# Reading a minibinder interface on a Legionella sensory histidine kinase

The binder covered a largely hydrophobic surface on a Legionella sensory histidine kinase / response regulator, formed by a helix near the N-terminus and a proline-containing stretch where a loop runs into a later helix. The binder itself was a helical miniprotein of 71 residues.

Target sequence: MSHSQLLIVEDDFVCQHIYLSLLNEYQPVLAATAAEALDCLSRQPFHCILLDLGLPDKPGEELLPLIRSNPLNGNTPVIVISAHVDEVLGQQCLSLGANHIYTKPLLPAMLRRMVENVLVH

Starting binder: HEESREENLKEYEKEIRELFKEFFEKADKLEEKLENGEDDEEVYKEWLEIWRKLVKEFKEIYKEFKRKQKQ

On the target helix, Phe13, Val14, Cys15, His17, Ile18 and Ser21 faced the binder, with Asp12 in the loop just before them. The other part of the site ran from target Pro105, Leu106 and Leu107 in the loop to Pro108 and Ala109 in the helix beyond.

Nothing was measured in a lab; the structures and the effect of every mutation were computed predictions. In each round a script made a mutation in the template, meaning the best design up to that point, and the result was compared with that template.

## Around target Ile18

Round 1 put tyrosine in place of Phe23, in the binder's first helix, and the ranking stayed about the same. The phenylalanine had rested against target Ile18 and Pro108, whereas the tyrosine made no lasting contact. Elsewhere, binder Tyr62 picked up target Phe13 and binder Leu54 let go of target Val14, so gains and losses may have cancelled. The template kept Phe23.

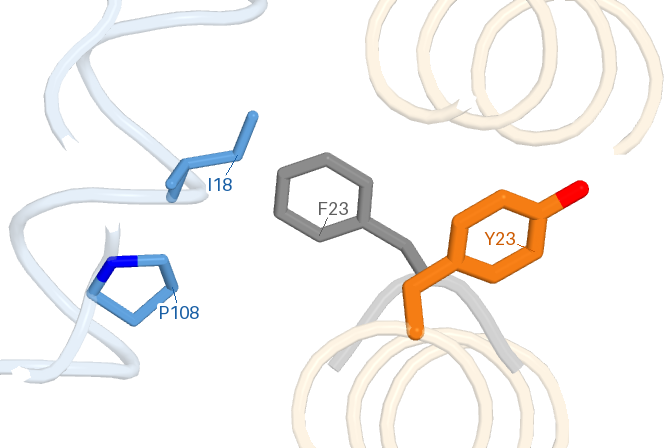
Tyrosine (orange) in place of Phe23 (gray), with target Ile18 and Pro108 in blue. Dashes in these pictures mark polar contacts in a single prediction; the text follows the consensus of the predictions, so the two can differ.

With histidine in place of Leu54, in the second helix, predicted affinity rose in round 2. Leucine had packed against target Val14 and Ile18, and the more polar histidine only grazed them, so local packing did not explain the gain. Shifts elsewhere may have: binder Lys59 formed a salt bridge with target Asp12, and binder Glu31 hydrogen-bonded to the backbone of target Ala109. Binder Trp47 also moved its backbone hydrogen bond from target Pro105 to Leu106, while binder Phe23 lost target Pro108. The His54 design became the template.

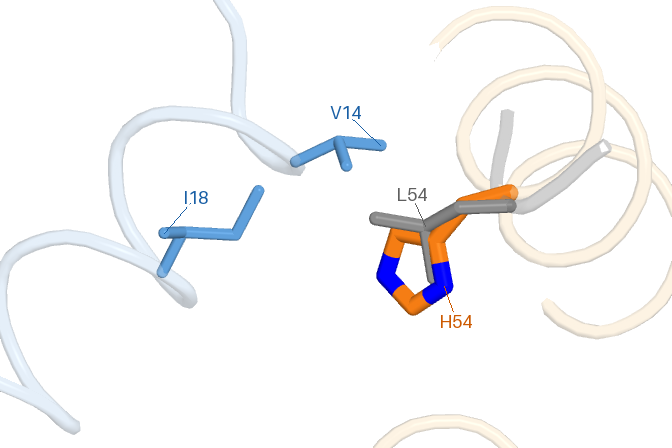
Histidine in place of Leu54, beside target Val14 and Ile18.

Round 3 tried tryptophan in place of Phe20, which ranked far worse and was dropped. From the first helix, the phenylalanine had lain against target His17 and Ile18. With tryptophan the binder could not be placed reliably, suggesting that this spot had little room for a larger ring system.

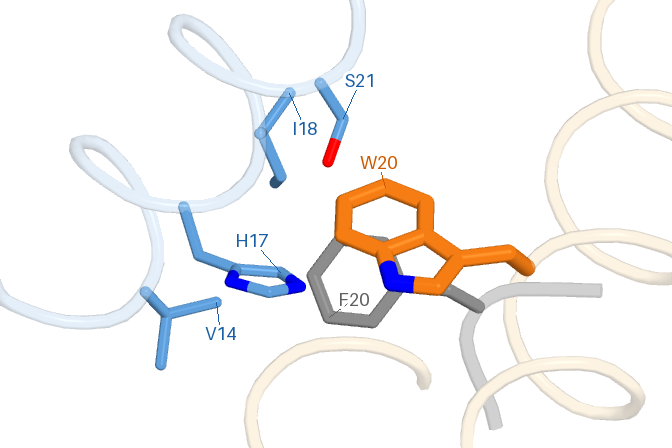
Tryptophan in place of Phe20, with target Val14, His17, Ile18 and Ser21.

## The target's Pro105 to Pro108 stretch and the binder's periphery

Isoleucine in place of Trp47 had a strongly negative predicted effect in round 4. This second-helix tryptophan had spanned target Pro105, Leu106, Leu107 and Pro108 and hydrogen-bonded to the Leu106 backbone. The mutant gave no trustworthy complex, plausibly because a short branched side chain offered neither the broad face nor the NH of an indole. Trp47 stayed.

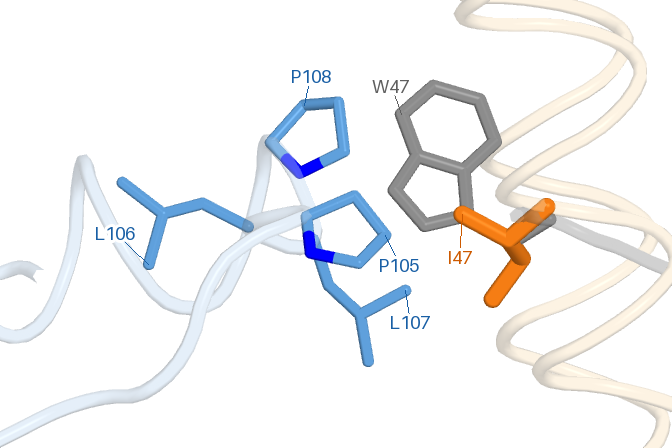
Isoleucine in place of Trp47, with target Pro105, Leu106, Leu107 and Pro108.

In round 5, phenylalanine in place of the neighbouring Leu48 left predicted affinity essentially unchanged. Both side chains leaned on target Pro105. The ring found no new partner, so leucine apparently supplied enough hydrophobic surface already, and it remained in the template.

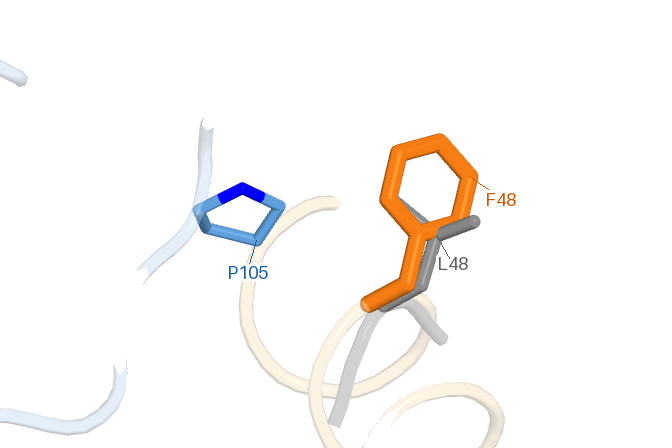
Phenylalanine in place of Leu48, next to target Pro105.

Round 6 placed phenylalanine in place of Leu34, and the design underperformed in silico. The leucine, late in the first helix, had only brushed target Leu107, and the phenylalanine held no steady contact. So faint a loss hardly explained the result. The mutation was discarded.

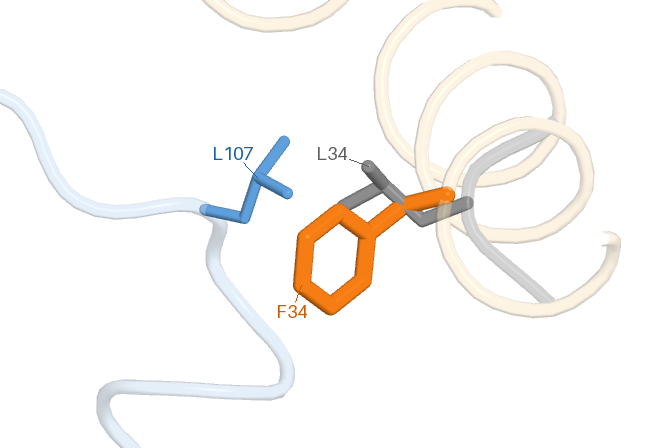
Phenylalanine in place of Leu34, with target Leu107.

Predicted affinity fell sharply in round 7, with methionine in place of Ala27. The alanine, on the first helix, had sat directly against target Pro108, and the mutant had no dependable bound arrangement. A methyl group allows a very close approach, and the longer chain probably held the two surfaces apart. The template retained alanine.

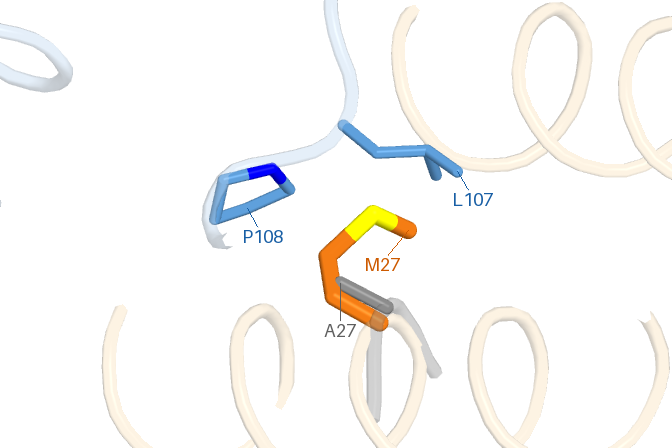
Methionine in place of Ala27, with target Leu107 and Pro108.

Asparagine in place of Arg5 made no real difference to the ranking in round 8 and was not adopted. Near the start of the first helix, neither residue engaged the target, so the lost positive charge presumably mattered little to the interface.

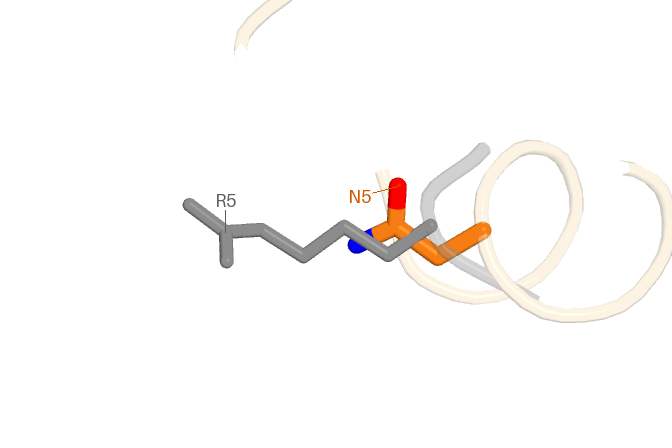
Asparagine in place of Arg5, with no target residue near enough to draw.

Round 9 introduced isoleucine in place of Trp51, and the modelled interface deteriorated severely. From the second helix, the tryptophan had touched both target Ile18 and Pro105, linking the two parts of the site. No convincing complex emerged with isoleucine, which was hydrophobic but perhaps too short to bridge that gap. The template was left alone.

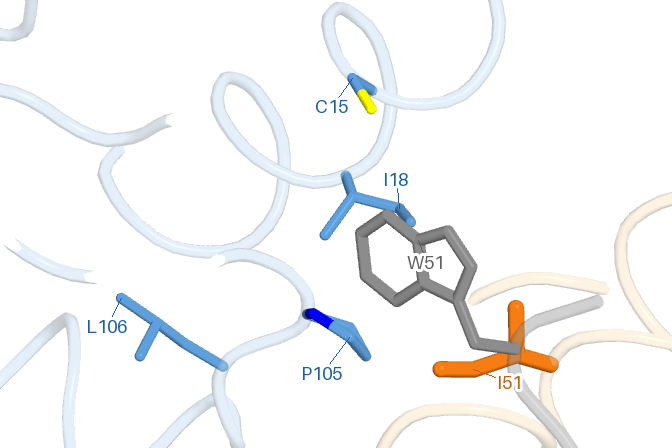
Isoleucine in place of Trp51, with target Cys15, Ile18, Pro105 and Leu106.

## The Asp12 end of the target helix and the opposite rim

In round 10, arginine in place of Lys59 ranked level with the template, which kept its lysine. That second-helix lysine had paired with target Asp12 while lying along target Phe13 and Val14. Arginine preserved the salt bridge without the packing, hinting that the charge was the more important contribution.

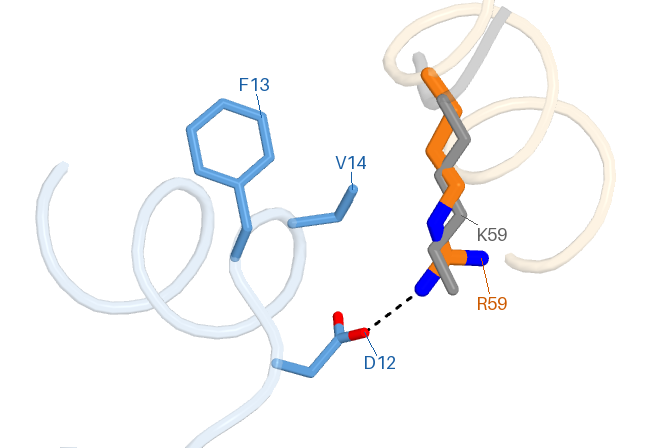
Arginine in place of Lys59, with target Asp12, Phe13 and Val14.

Lysine in place of the adjacent Phe58 brought a large drop in predicted affinity in round 11 and was rejected. The ring had covered target Phe13, Val14 and His17, and without it the binder's position became uncertain. A flexible, charged side chain was probably a poor match for that mostly nonpolar patch.

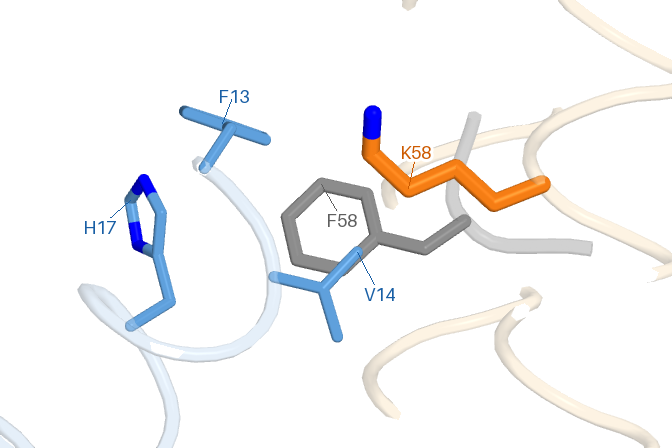
Lysine in place of Phe58, with target Phe13, Val14 and His17.

Round 12 tested glutamate in place of Leu34, and the predicted effect was negative. Like leucine, glutamate only skimmed target Leu107. Farther away, binder Trp47 gained a hydrogen bond to the target Pro105 backbone, and binder Lys59 lost its salt bridge to target Asp12. That loss may have contributed, but since phenylalanine had also ranked worse here, leucine may have helped the binder's own helices sit together. It was kept.

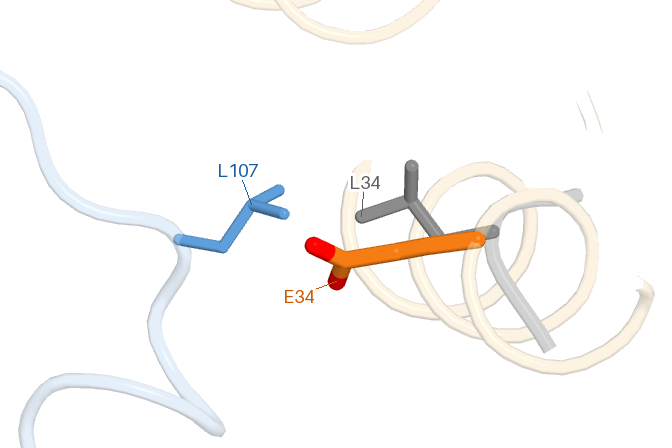
Glutamate in place of Leu34, with target Leu107.

With aspartate in place of Glu35, round 13 was neutral in silico and the template stood. The mutation shortened an acidic side chain near the end of the first helix, where neither version had a stable partner on the target.

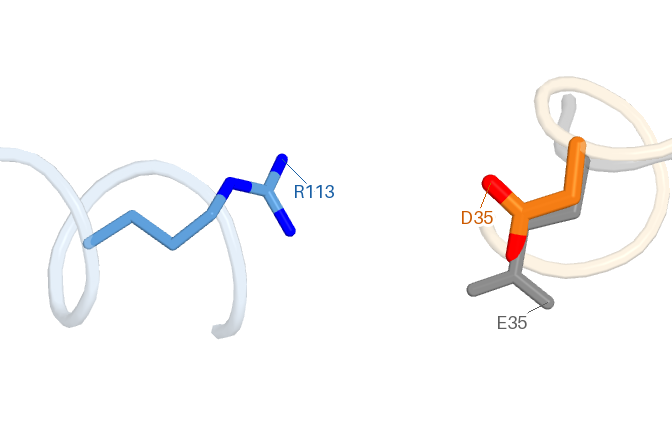
Aspartate in place of Glu35, with target Arg113.

Leucine in place of Lys59 ranked far worse in round 14 and was set aside. The mutant yielded no reliable binding geometry. Leucine could in principle have packed against target Phe13 and Val14, but it could not pair with target Asp12. Together with the tolerated arginine, this pointed to a need for positive charge here.

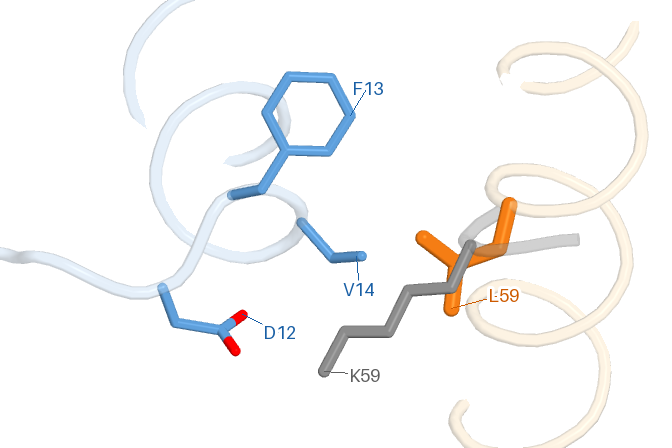
Leucine in place of Lys59, with target Asp12, Phe13 and Val14.

## Along target His17 and Ile18

Round 15 put tyrosine in place of Phe58, and predicted affinity rose by a large margin. The ring still covered target Phe13, Val14 and His17, and the residue now hydrogen-bonded to His17 as well. The likely advantage was that the hydroxyl added a polar interaction without giving up the aromatic packing. This design, carrying His54 and Tyr58, became the template.

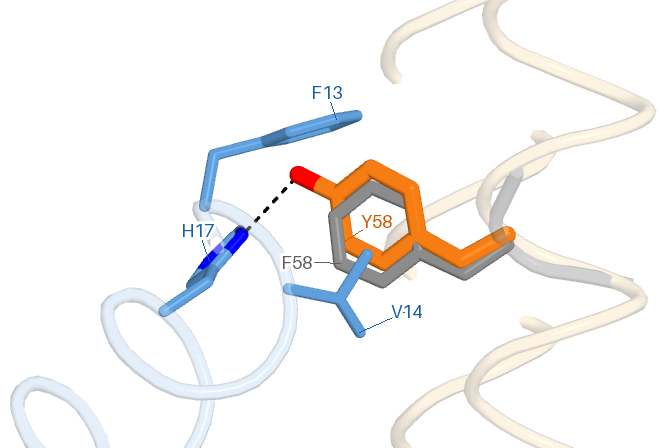
Tyrosine in place of Phe58, with target Phe13, Val14 and His17.

Leucine in place of His54, a return to the starting residue, underperformed the new template in silico in round 16. Both residues packed against target Ile18, so the contacts did not account for the difference. Histidine had now been preferred with either ring at binder position 58, and it stayed.

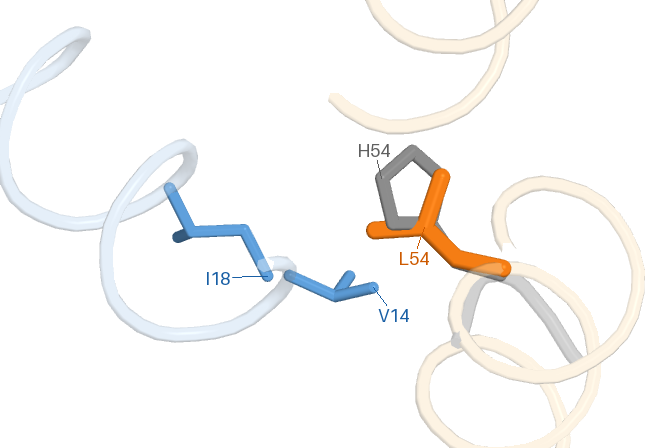
Leucine in place of His54, with target Val14 and Ile18.

In round 17, tyrosine in place of Ile16 had a large negative predicted effect. The first-helix isoleucine had scarcely reached target His17, while tyrosine packed against it, so added contact came with a poorer ranking. The ring might have disturbed the surroundings of that histidine or the binder's own packing, though the contacts showed no clear cause. Ile16 was retained.

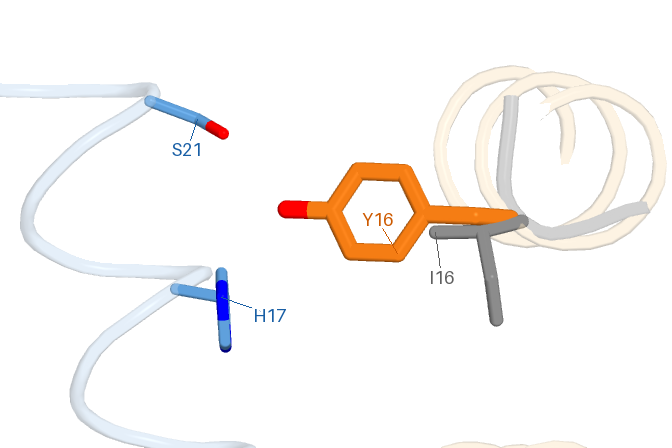
Tyrosine in place of Ile16, with target His17 and Ser21.

## The rings over target Pro105

Tyrosine in place of Trp51 left the ranking roughly where it was in round 18. Tyrosine gave up target Cys15 but still reached target Ile18 and Pro105. Given the earlier isoleucine result, an aromatic ring spanning those residues seemed to be what mattered. The template kept tryptophan.

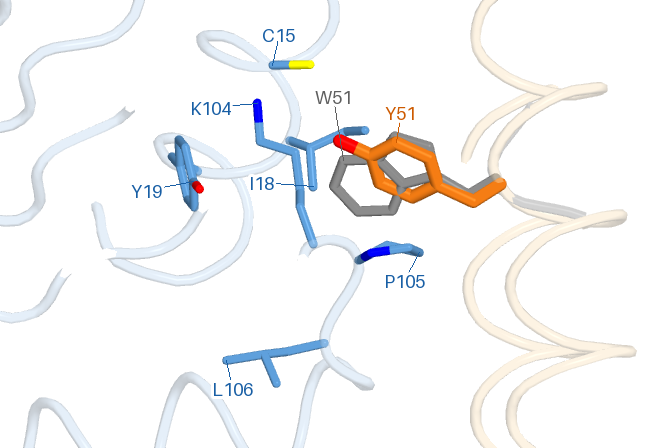
Tyrosine in place of Trp51, with target Cys15, Ile18, Tyr19, Lys104, Pro105 and Leu106.

The modelled interface deteriorated in round 19, with phenylalanine in place of Trp47. The smaller ring still lay across target Pro105 through Pro108 but lost the hydrogen bond to the Leu106 backbone. Binder Tyr44 gained packing and a backbone hydrogen bond at target Pro105. Meanwhile binder Phe24 lost target Leu22, and binder Glu31 lost both its packing on target Leu107 and its hydrogen bond to target Ala109. The setback was milder than with isoleucine, though on a different template, suggesting that ring surface and indole NH both counted. Trp47 was kept.

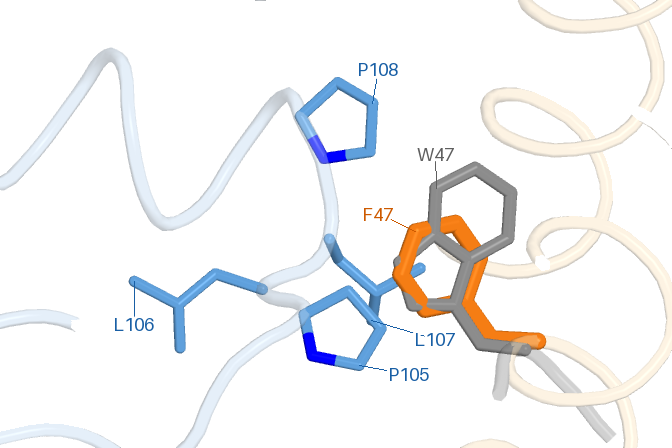
Phenylalanine in place of Trp47, with target Pro105, Leu106, Leu107 and Pro108.

## The interface as a whole

The best design was the one from round 15, with histidine in place of Leu54 and tyrosine in place of Phe58. It ranked far better than the starting binder, and its interface was predicted with confidence.

Final binder: HEESREENLKEYEKEIRELFKEFFEKADKLEEKLENGEDDEEVYKEWLEIWRKHVKEYKEIYKEFKRKQKQ

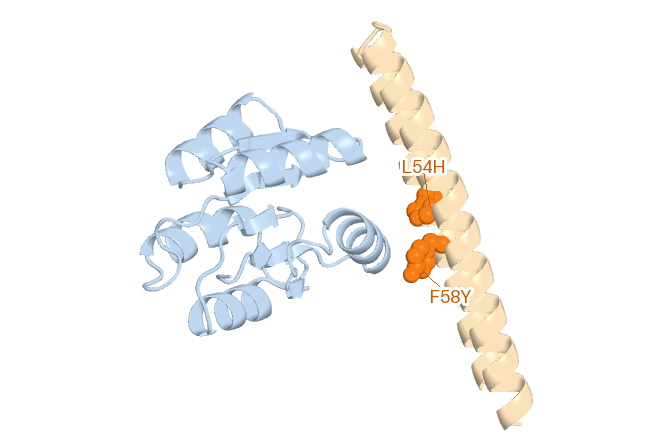
The final complex, with the target in pale blue, the binder in pale orange, and binder His54 and Tyr58 as orange spheres.

Along the target helix, the predictions favored tyrosine at binder position 58, covering target Phe13 and Val14 while hydrogen-bonding to His17, and lysine or arginine at binder position 59, opposite target Asp12. They also preferred histidine to leucine at binder position 54, for less obvious reasons. Toward the target loop, they favored tryptophan at binder position 47 for packing and a backbone hydrogen bond, and tryptophan or tyrosine at 51 to link target Ile18 with Pro105. On the binder's first helix, they favored keeping Phe20 against the target helix, a small Ala27 against target Pro108, and Leu34 at the rim.

The binder changes to avoid, by these predictions, were extra bulk at positions 16, 20 and 27, replacing the rings at 47, 51 or 58 with nonaromatic side chains, and removing the charge at 59. The mutations tried at binder positions 5, 23, 35 and 48 were tolerated but brought no predicted gain.